The target was the ribosomal protein S18 acetylase RimI from Micrococcales, or possibly one domain of it.

Target sequence: MTHPGMLLRRAVPADAERAGTVHFTSWVETFTGLASPEFWARASQERSIATWRRLLDDGLDATLAEVDGEVVGLAIVGEATARNGHEPVRERELSNLYVLAAHHGTGIGQALLDAVLPRAAPAQLWAARGNPRAVRFYERNGFAADGATDDGSSFGGIEAVRLVR

Starting minibinder, 76 residues: MDDDDEIDEEEMIEIIEGIKNSDDWEEVPRNYRILMRIFFNSRNRDRVIELLKEYLDDDEYEEVIDILFYFNFILF

This is the structural model for those sequences.
């Protein structure tokens, strides 16, 4: 189940560079061909790192996955919020789950999900419609579409569906 | 027609000032969480942007928009 040499841990402010790099790299790997030019005009490694530094300094609760001393994935659960006119249907929301593509299929995403939502805790999430690999992963984990959608007008032109467990 | 999605402008100004000027560790993260909630309701977005531009300088505005952008709740 778990990858040999994997460690899950809470992010600290010193992790800003590594976490921001993983976050931005995962966006490039996932949303090339899906996100708008406006998205890419603002997305950069430097901006991602600066944002992670600010939020970690402010106490962001993020979980990192390390393999052989390198950060390769991250997850964040937060309070669920309204989006695109849809009121939340769960208290908690999985707001970020990313694993570098080189580490897909190695159990890291599963370990991150189980760590931030233990015992299959109820939650909602918004998954990109153009990322069927992610949608299938969440469906295997008991999430199901409830009919709420976002047409991508928010940021980046990325269409999304809400999945609920 | 009902305008019940209208933002309480006084509340928004307090949130923006709390982000901009506070030394309080708990107040700043709380204000960003509230701002994210308001911003991602599609009816509020343009007005939130207008208020941010009115009360923040360019560097402050870019930082706030980056936070909203990078922590959008669409899983990537």
């Amino acid at each position: 189940m778990t990858h040999p040499g994997m460690l899950l841990r809470r992010a600290v402010p010193a992790d800003a560079e590594r976490a921001g790099t993983v976050h931005f790299t995962s966006w490039v790997e996932t949303f090339t061909g899906l996100a708008s030019p406006e998205f890419w005009a603002r997305a950069s490694q430097e901006r991602s790192i600066a944002t992670w530094r600010r939020l970690l300094d402010d106490g962001l609760d993020a979980t990192l996955a390390e393999v052989d001393g390198e950060v390769v994935g991250l997850a964040i659960v937060g309070e669920a919020t309204a989006r695109n006119g849809h009121e939340p249907v769960r208290e908690r929301e999985l707001s970020n789950l990313y694993v570098l593509a080189a580490h897909h299929g190695t159990g890291i995403g599963q370990a991150l999900l189980d760590a931030v939502l233990p015992r299959a805790a109820p939650a909602q999430l918004w998954a990109a419609r153009g990322n069927p690999r992610a949608v299938r992963f969440y469906e295997r984990n008991g999430f199901a579409a409830d009919g709420a959608t976002d047409d991508g007008s928010s940021f980046g032109g990325i269409e999304a569906v809400r999945l609920v467990r | 027609m009902d305008d019940d999605d209208e933002i309480d402008e006084e509340e928004m100004i307090e949130i923006i000032e709390g982000i901009k000027n506070s030394d309080d560790w708990e107040e700043v993260p709380r204000n960003y969480r509230i701002l994210m909630r308001i911003f991602f309701n599609s009816r509020n977005r343009d007005r939130v942007i207008e208020l941010l531009k009115e009360y923040l300088d360019d560097d402050e505005y870019e930082e706030v928009i980056d936070i909203l952008f990078y922590f959008n709740f669409i899983l990537f």

The site combined a helical face, bearing aromatic W27 and F39 and basic R42, R47 and R54, with a strand region around L94 and W126. The binder's fourth helix lay against the helical face, and its C-terminal tail reached the strands. All structures and binding effects described here were computed, and none was measured.

Each mutant was made from the running best, initially the starting design, and its replacements were carried forward only if it ranked higher.

## Mutant 1: N72F

N72F was expected to leave binding about as it was. Tail residue N72 had hydrogen-bonded to target R83, whereas phenylalanine found no steady partner, suggesting that this bond contributed little.

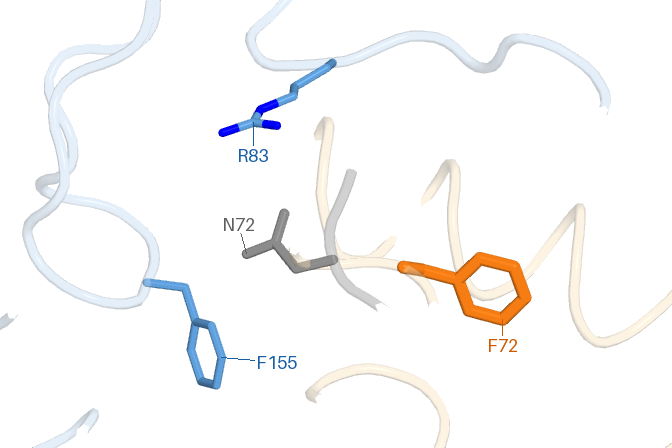
N72F near target R83 and F155, with the old side chain gray, the new one orange and target residues blue. Only one of the repeated predictions is pictured each time, with dashes for its possible hydrogen bonds; some don't hold up in repeat predictions, and the text doesn't count them.

## Mutant 2: F40Q/I74L

The F40Q/I74L mutant and the running best were predicted to bind about equally. In the second helix, Q40 exchanged a backbone hydrogen bond with target N84 for a hydrogen bond to T81 and packing against R83. In the tail, residue 74 shifted from target R83 and A160 to S95 and N96, with no evident net benefit.

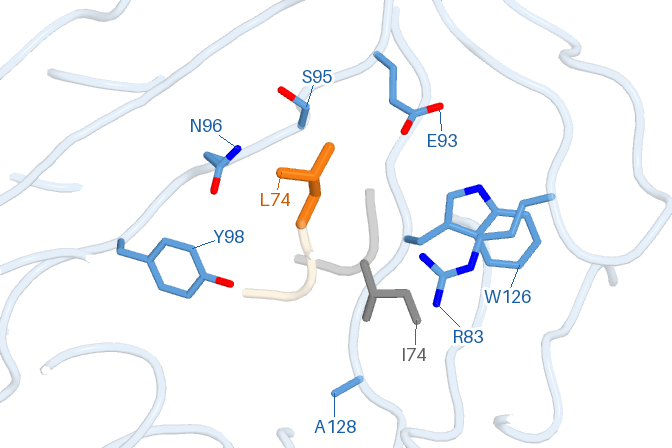
I74L among target R83, S95, N96 and W126.

## Mutant 3: E62H/F71K/F76Y

After E62H/F71K/F76Y, the modelled interface was plausibly as stable as before. In the fourth helix, H62 gave up salt bridges to target R42 and R47, and K71 retained only L55 from a largely hydrophobic target patch. Terminal Y76 left target F31 but added L97, H104 and R133, so gains and losses may have cancelled.

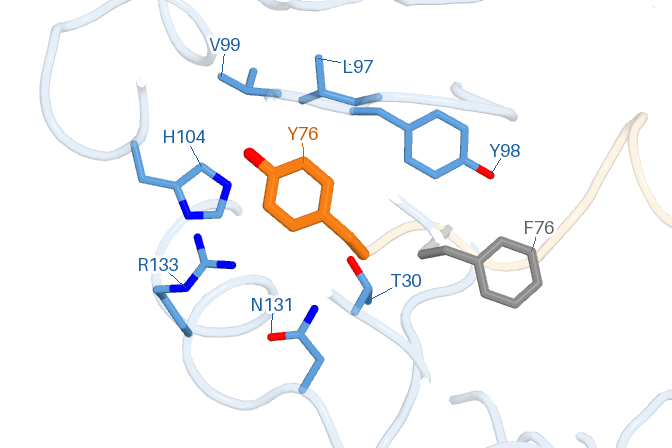
F76Y beside target L97, Y98, H104 and R133.

## Mutant 4: W25P/L75V/F76G

The W25P/L75V/F76G change seemed to help predicted binding, and this mutant became the running best. V75 kept much of leucine's packing, against target L94, L125 and Y138. G76 lost the ring contacts with target F31 and Y98 but formed a backbone hydrogen bond with L97, while binder I74 gained target F31 and A127. Smaller side chains may have let the tail settle along the strands. Position 25 had no steady contact before or after, and no replacement could be credited alone.

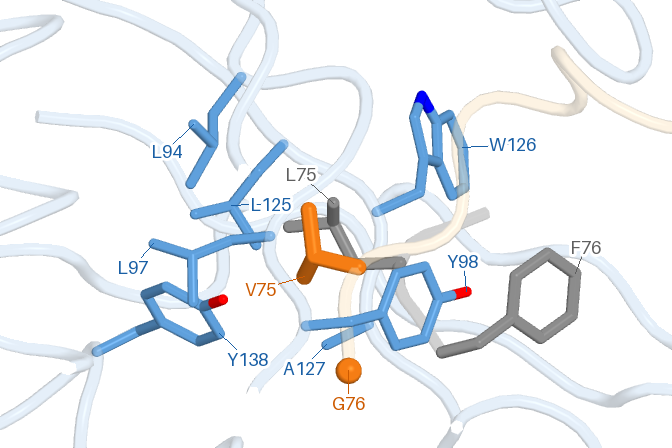
L75V and F76G with target L94, L97, W126 and Y138.

## Mutant 5: F73P

F73P gave a large gain in predicted affinity and was kept. Phenylalanine had only grazed target R83, E93, S95 and W126, whereas proline packed against R83 and S95. Neighbouring binder N72 gained a hydrogen bond to the backbone of target S154. Proline restricts backbone rotation, so it may have held the tail in a shape suited to the site.

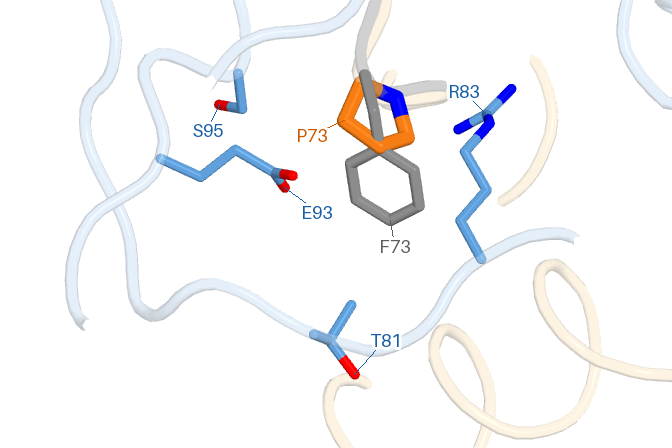
F73P beside target R83, E93 and S95.

## Mutant 6: I65M/D66N

I65M/D66N was expected to make little difference to binding. In the fourth helix, M65 only brushed target R42, against which isoleucine had packed. N66 replaced salt bridges to target R42 and R47 with a hydrogen bond to R42. The charge at 66 appeared dispensable, perhaps because binder E62 could pair with the same arginines.

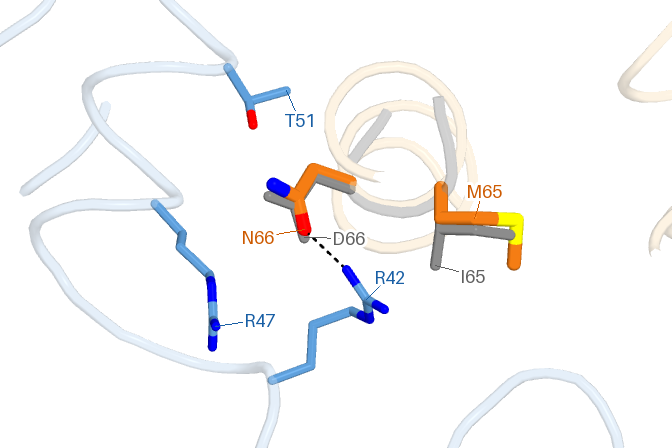
I65M and D66N facing target R42, R47 and T51.

## Mutant 7: R37I/V75Q

Against the running best, R37I/V75Q was predicted to bind far more weakly. In the second helix, I37 stayed against target T81 but lost the salt bridge to E87. Q75 added hydrogen bonds to the target backbone at L94, S95 and L97, yet placed a polar amide beside L125 and Y138. The cost of removing water from that amide may have outweighed the new bonds, although the lost salt bridge could also have mattered.

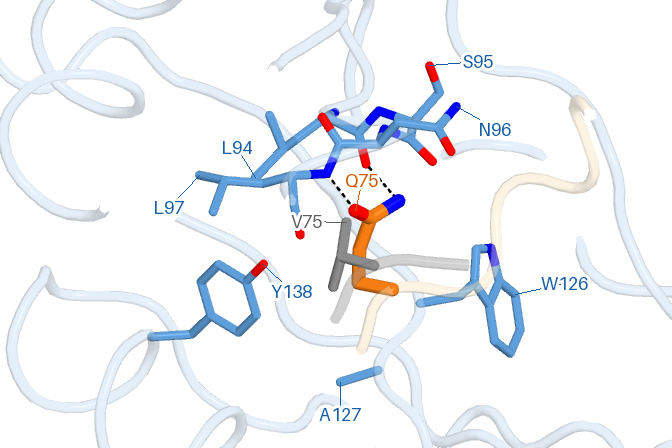
V75Q among target L94, S95, L97 and Y138.

## Mutant 8: F40S/D66I/Y70A

The computed interface after F40S/D66I/Y70A was plausibly much less stable. From the fourth helix, Y70 had packed against target W27, R47, S48 and T51 and hydrogen-bonded to the backbone of R42 and S44; alanine reached only T51. I66 lost the salt bridges to the target arginines, and S40 lost the backbone bond to target N84. Since positions 40 and 66 had tolerated other replacements, removal of the tyrosine was the likeliest cause, though it was not isolated.

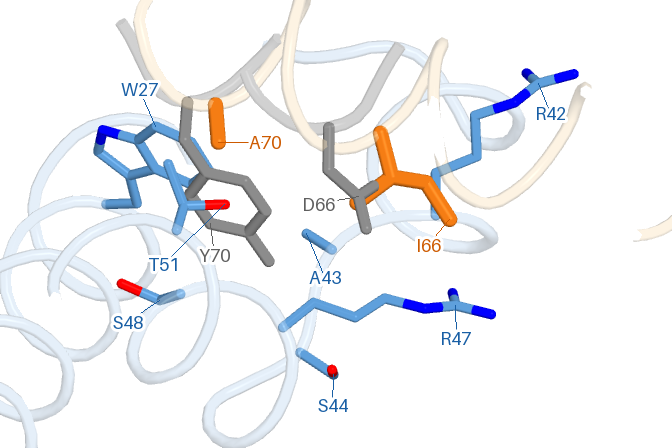
D66I and Y70A with target W27, R42, R47 and T51.

## Mutant 9: E63A/F71M

E63A/F71M appeared to benefit modelled binding, and both replacements were carried forward. In the fourth helix, A63 still touched target R54 despite losing the salt bridge. M71 retained target W52, L55 and I76 but gave up T51 and L60. Flexible methionine may have fitted this hydrophobic patch more comfortably, but the contacts alone did not explain the gain.

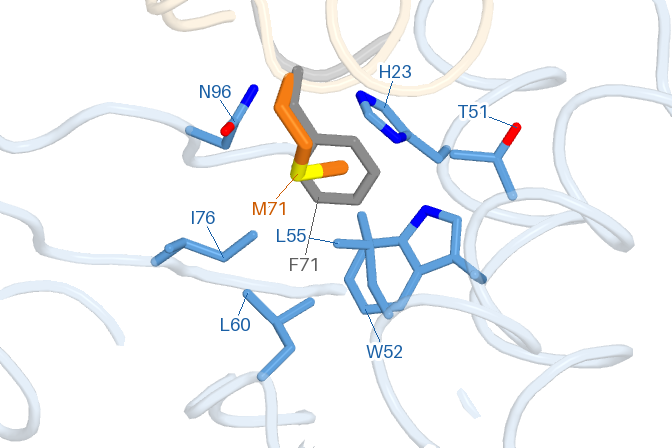
F71M against target W52, L55, L60 and I76.

## Mutant 10: F39S/R45K/F69Q

F39S/R45K/F69Q brought a loss of predicted affinity. In the fourth helix, F69 had lain against target W27, F39, R42, A43 and F155. Glutamine hydrogen-bonded to the backbone of target F39 but lost R42 and A43, and probably suited the aromatic surroundings less well. Binder residue 39 had no steady contact in either form, and K45 in the third helix met target F155; either replacement could have contributed.

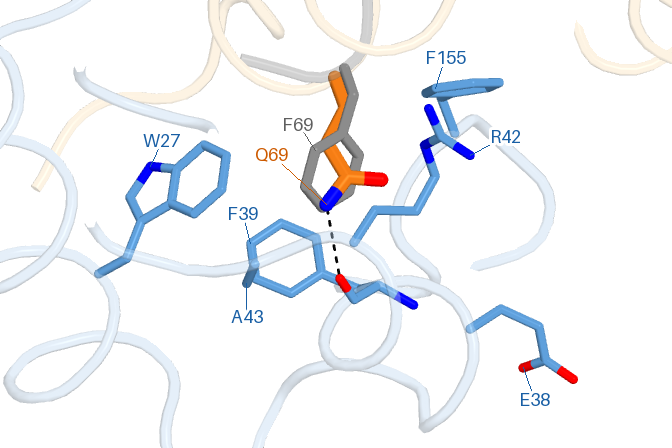
F69Q among target W27, F39, R42, A43 and F155.

## Mutant 11: D5Q/S42K

D5Q/S42K was expected to weaken binding. Neither loop position had steadily touched the target, and Q5 still did not. K42 hydrogen-bonded to target S153, but binder Y32, F40 and N41 lost contacts with target D58, T81 and A82, respectively, suggesting a shift of the second helix.

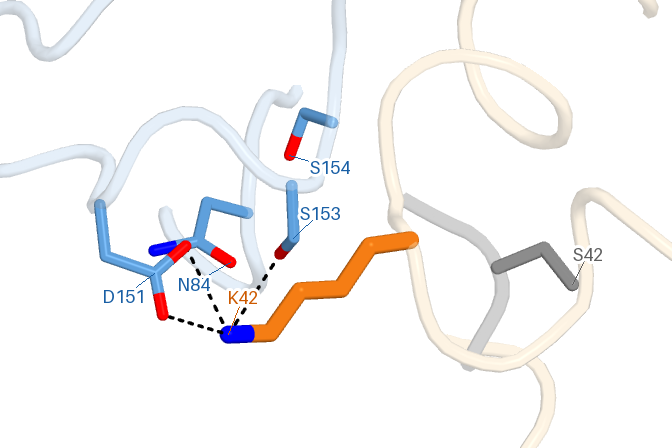
S42K near target N84 and S153, with the old binder laid onto the new pose.

## Mutant 12: R37A/N41D/F69Q

Compared with the running best, R37A/N41D/F69Q was computed to bind less tightly. In the second helix, A37 lost a salt bridge to target E79, and D41 lost packing against T81 and a hydrogen bond to the backbone of A82. Q69 again gave up target R42 and A43. Its recurrence supported a preference for phenylalanine, without separating that effect from the other losses.

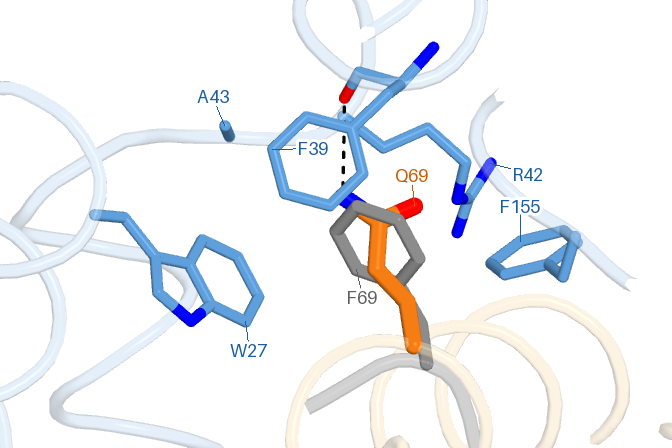
F69Q with target W27, F39 and F155.

## Mutant 13: S42K

With S42K alone, the predicted interface was plausibly less stable. Lysine only skimmed target N84 and S153, and the second helix again lost contacts with target D58, T81 and A82. D5Q was therefore not needed to account for the earlier decline.

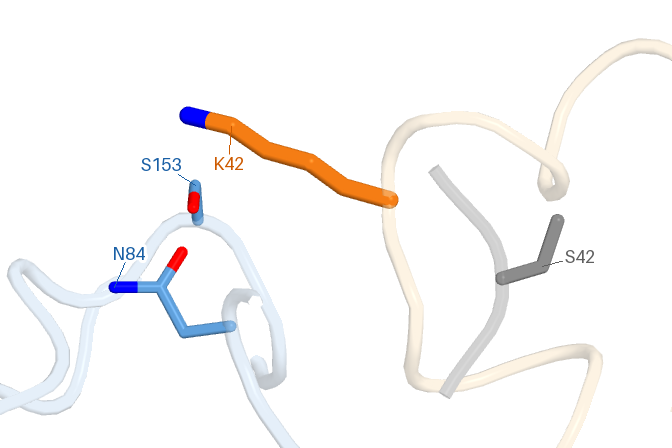
S42K beside target N84 and S153, with the old binder superimposed on the new pose.

## Mutant 14: V28R/I74L

The V28R/I74L change seemed to aid predicted binding and was adopted. In the second helix, V28 had made no steady contact, whereas arginine formed a salt bridge with target D58. L74 kept the backbone's hydrogen bonds to target S95 and Y98 and exchanged packing against A128 for W126 and I158. I74L had earlier appeared in a neutral mutant, but within a different tail, so either replacement could have helped here.

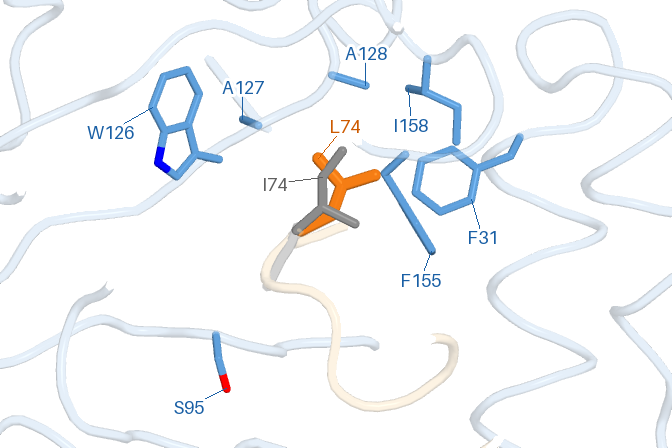
I74L among target F31, W126, F155 and I158.

## Mutant 15: S42K

On the updated running best, S42K lowered predicted affinity. Serine had lightly touched target N84 and G85; lysine hydrogen-bonded to N84 and S153, but binder F40 again lost target T81. The long side chain seemed to disturb adjacent packing even when it found partners of its own.

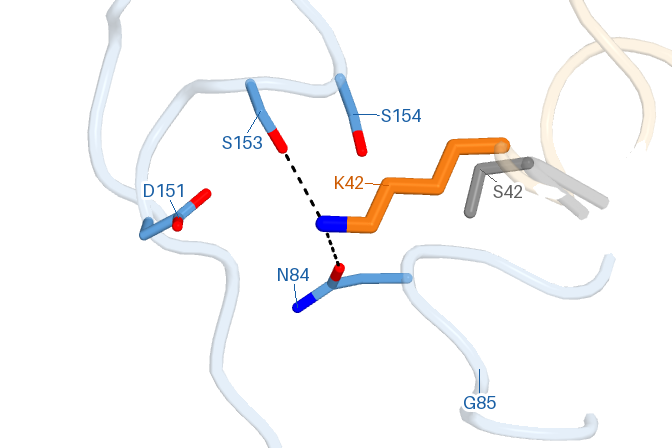
S42K near target N84, G85 and S153.

## Mutant 16: P29L

P29L was expected to improve binding and was kept. Proline in the second helix had packed only against target D58, while leucine also reached G59 and L60. Binder P25 and Y32 gained contacts with target D58 and L55, respectively. The larger nonpolar side chain probably covered this edge of the site better, and removing proline may also have eased the helix.

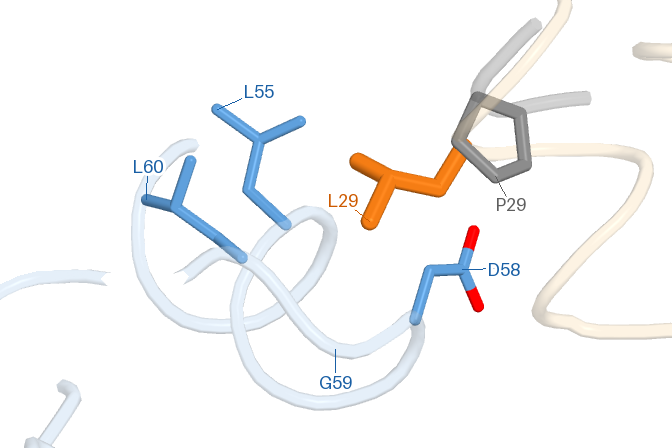
P29L against target L55, D58, G59 and L60.

## Resulting design

The last mutant was the best overall, with far better predicted binding than the start and a confidently modelled interface. It carried W25P/V28R/P29L/E63A/F71M/F73P/I74L/L75V/F76G.

Final sequence: MDDDDEIDEEEMIEIIEGIKNSDDPEERLRNYRILMRIFFNSRNRDRVIELLKEYLDDDEYEAVIDILFYMNPLVG

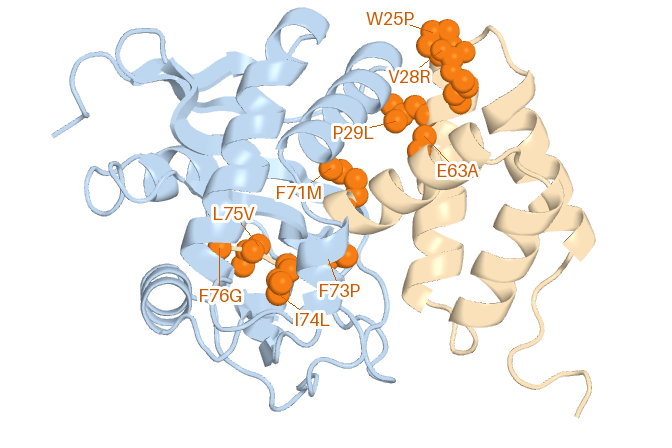
The whole final complex, with the target pale blue, the binder pale orange and side chains that differ from the start as orange spheres.

## What the predictions favored

On the binder's fourth helix, the predictions favored aromatic F69 and Y70 around target W27, and nonpolar M71 against target L55 and I76, adopted together with small A63. Acidic E62 and D66 paired with target R42 and R47, although mutants lacking either charge could hold level.

In the tail, they favored proline at 73, the clearest single gain, followed by aliphatic residues at 74 and 75 and glycine at 76, with the backbone hydrogen-bonded to the target strands. On the second helix, they favored arginines at 28 and 37, opposite target D58 and E79, and leucine at 29 beside target L60.

Lysine at binder position 42 was the best-established choice to avoid. Combined replacements also argued against shrinking Y70 or placing glutamine at 69 or 75, where mutants with added hydrogen bonds still fell short of those with nonpolar packing.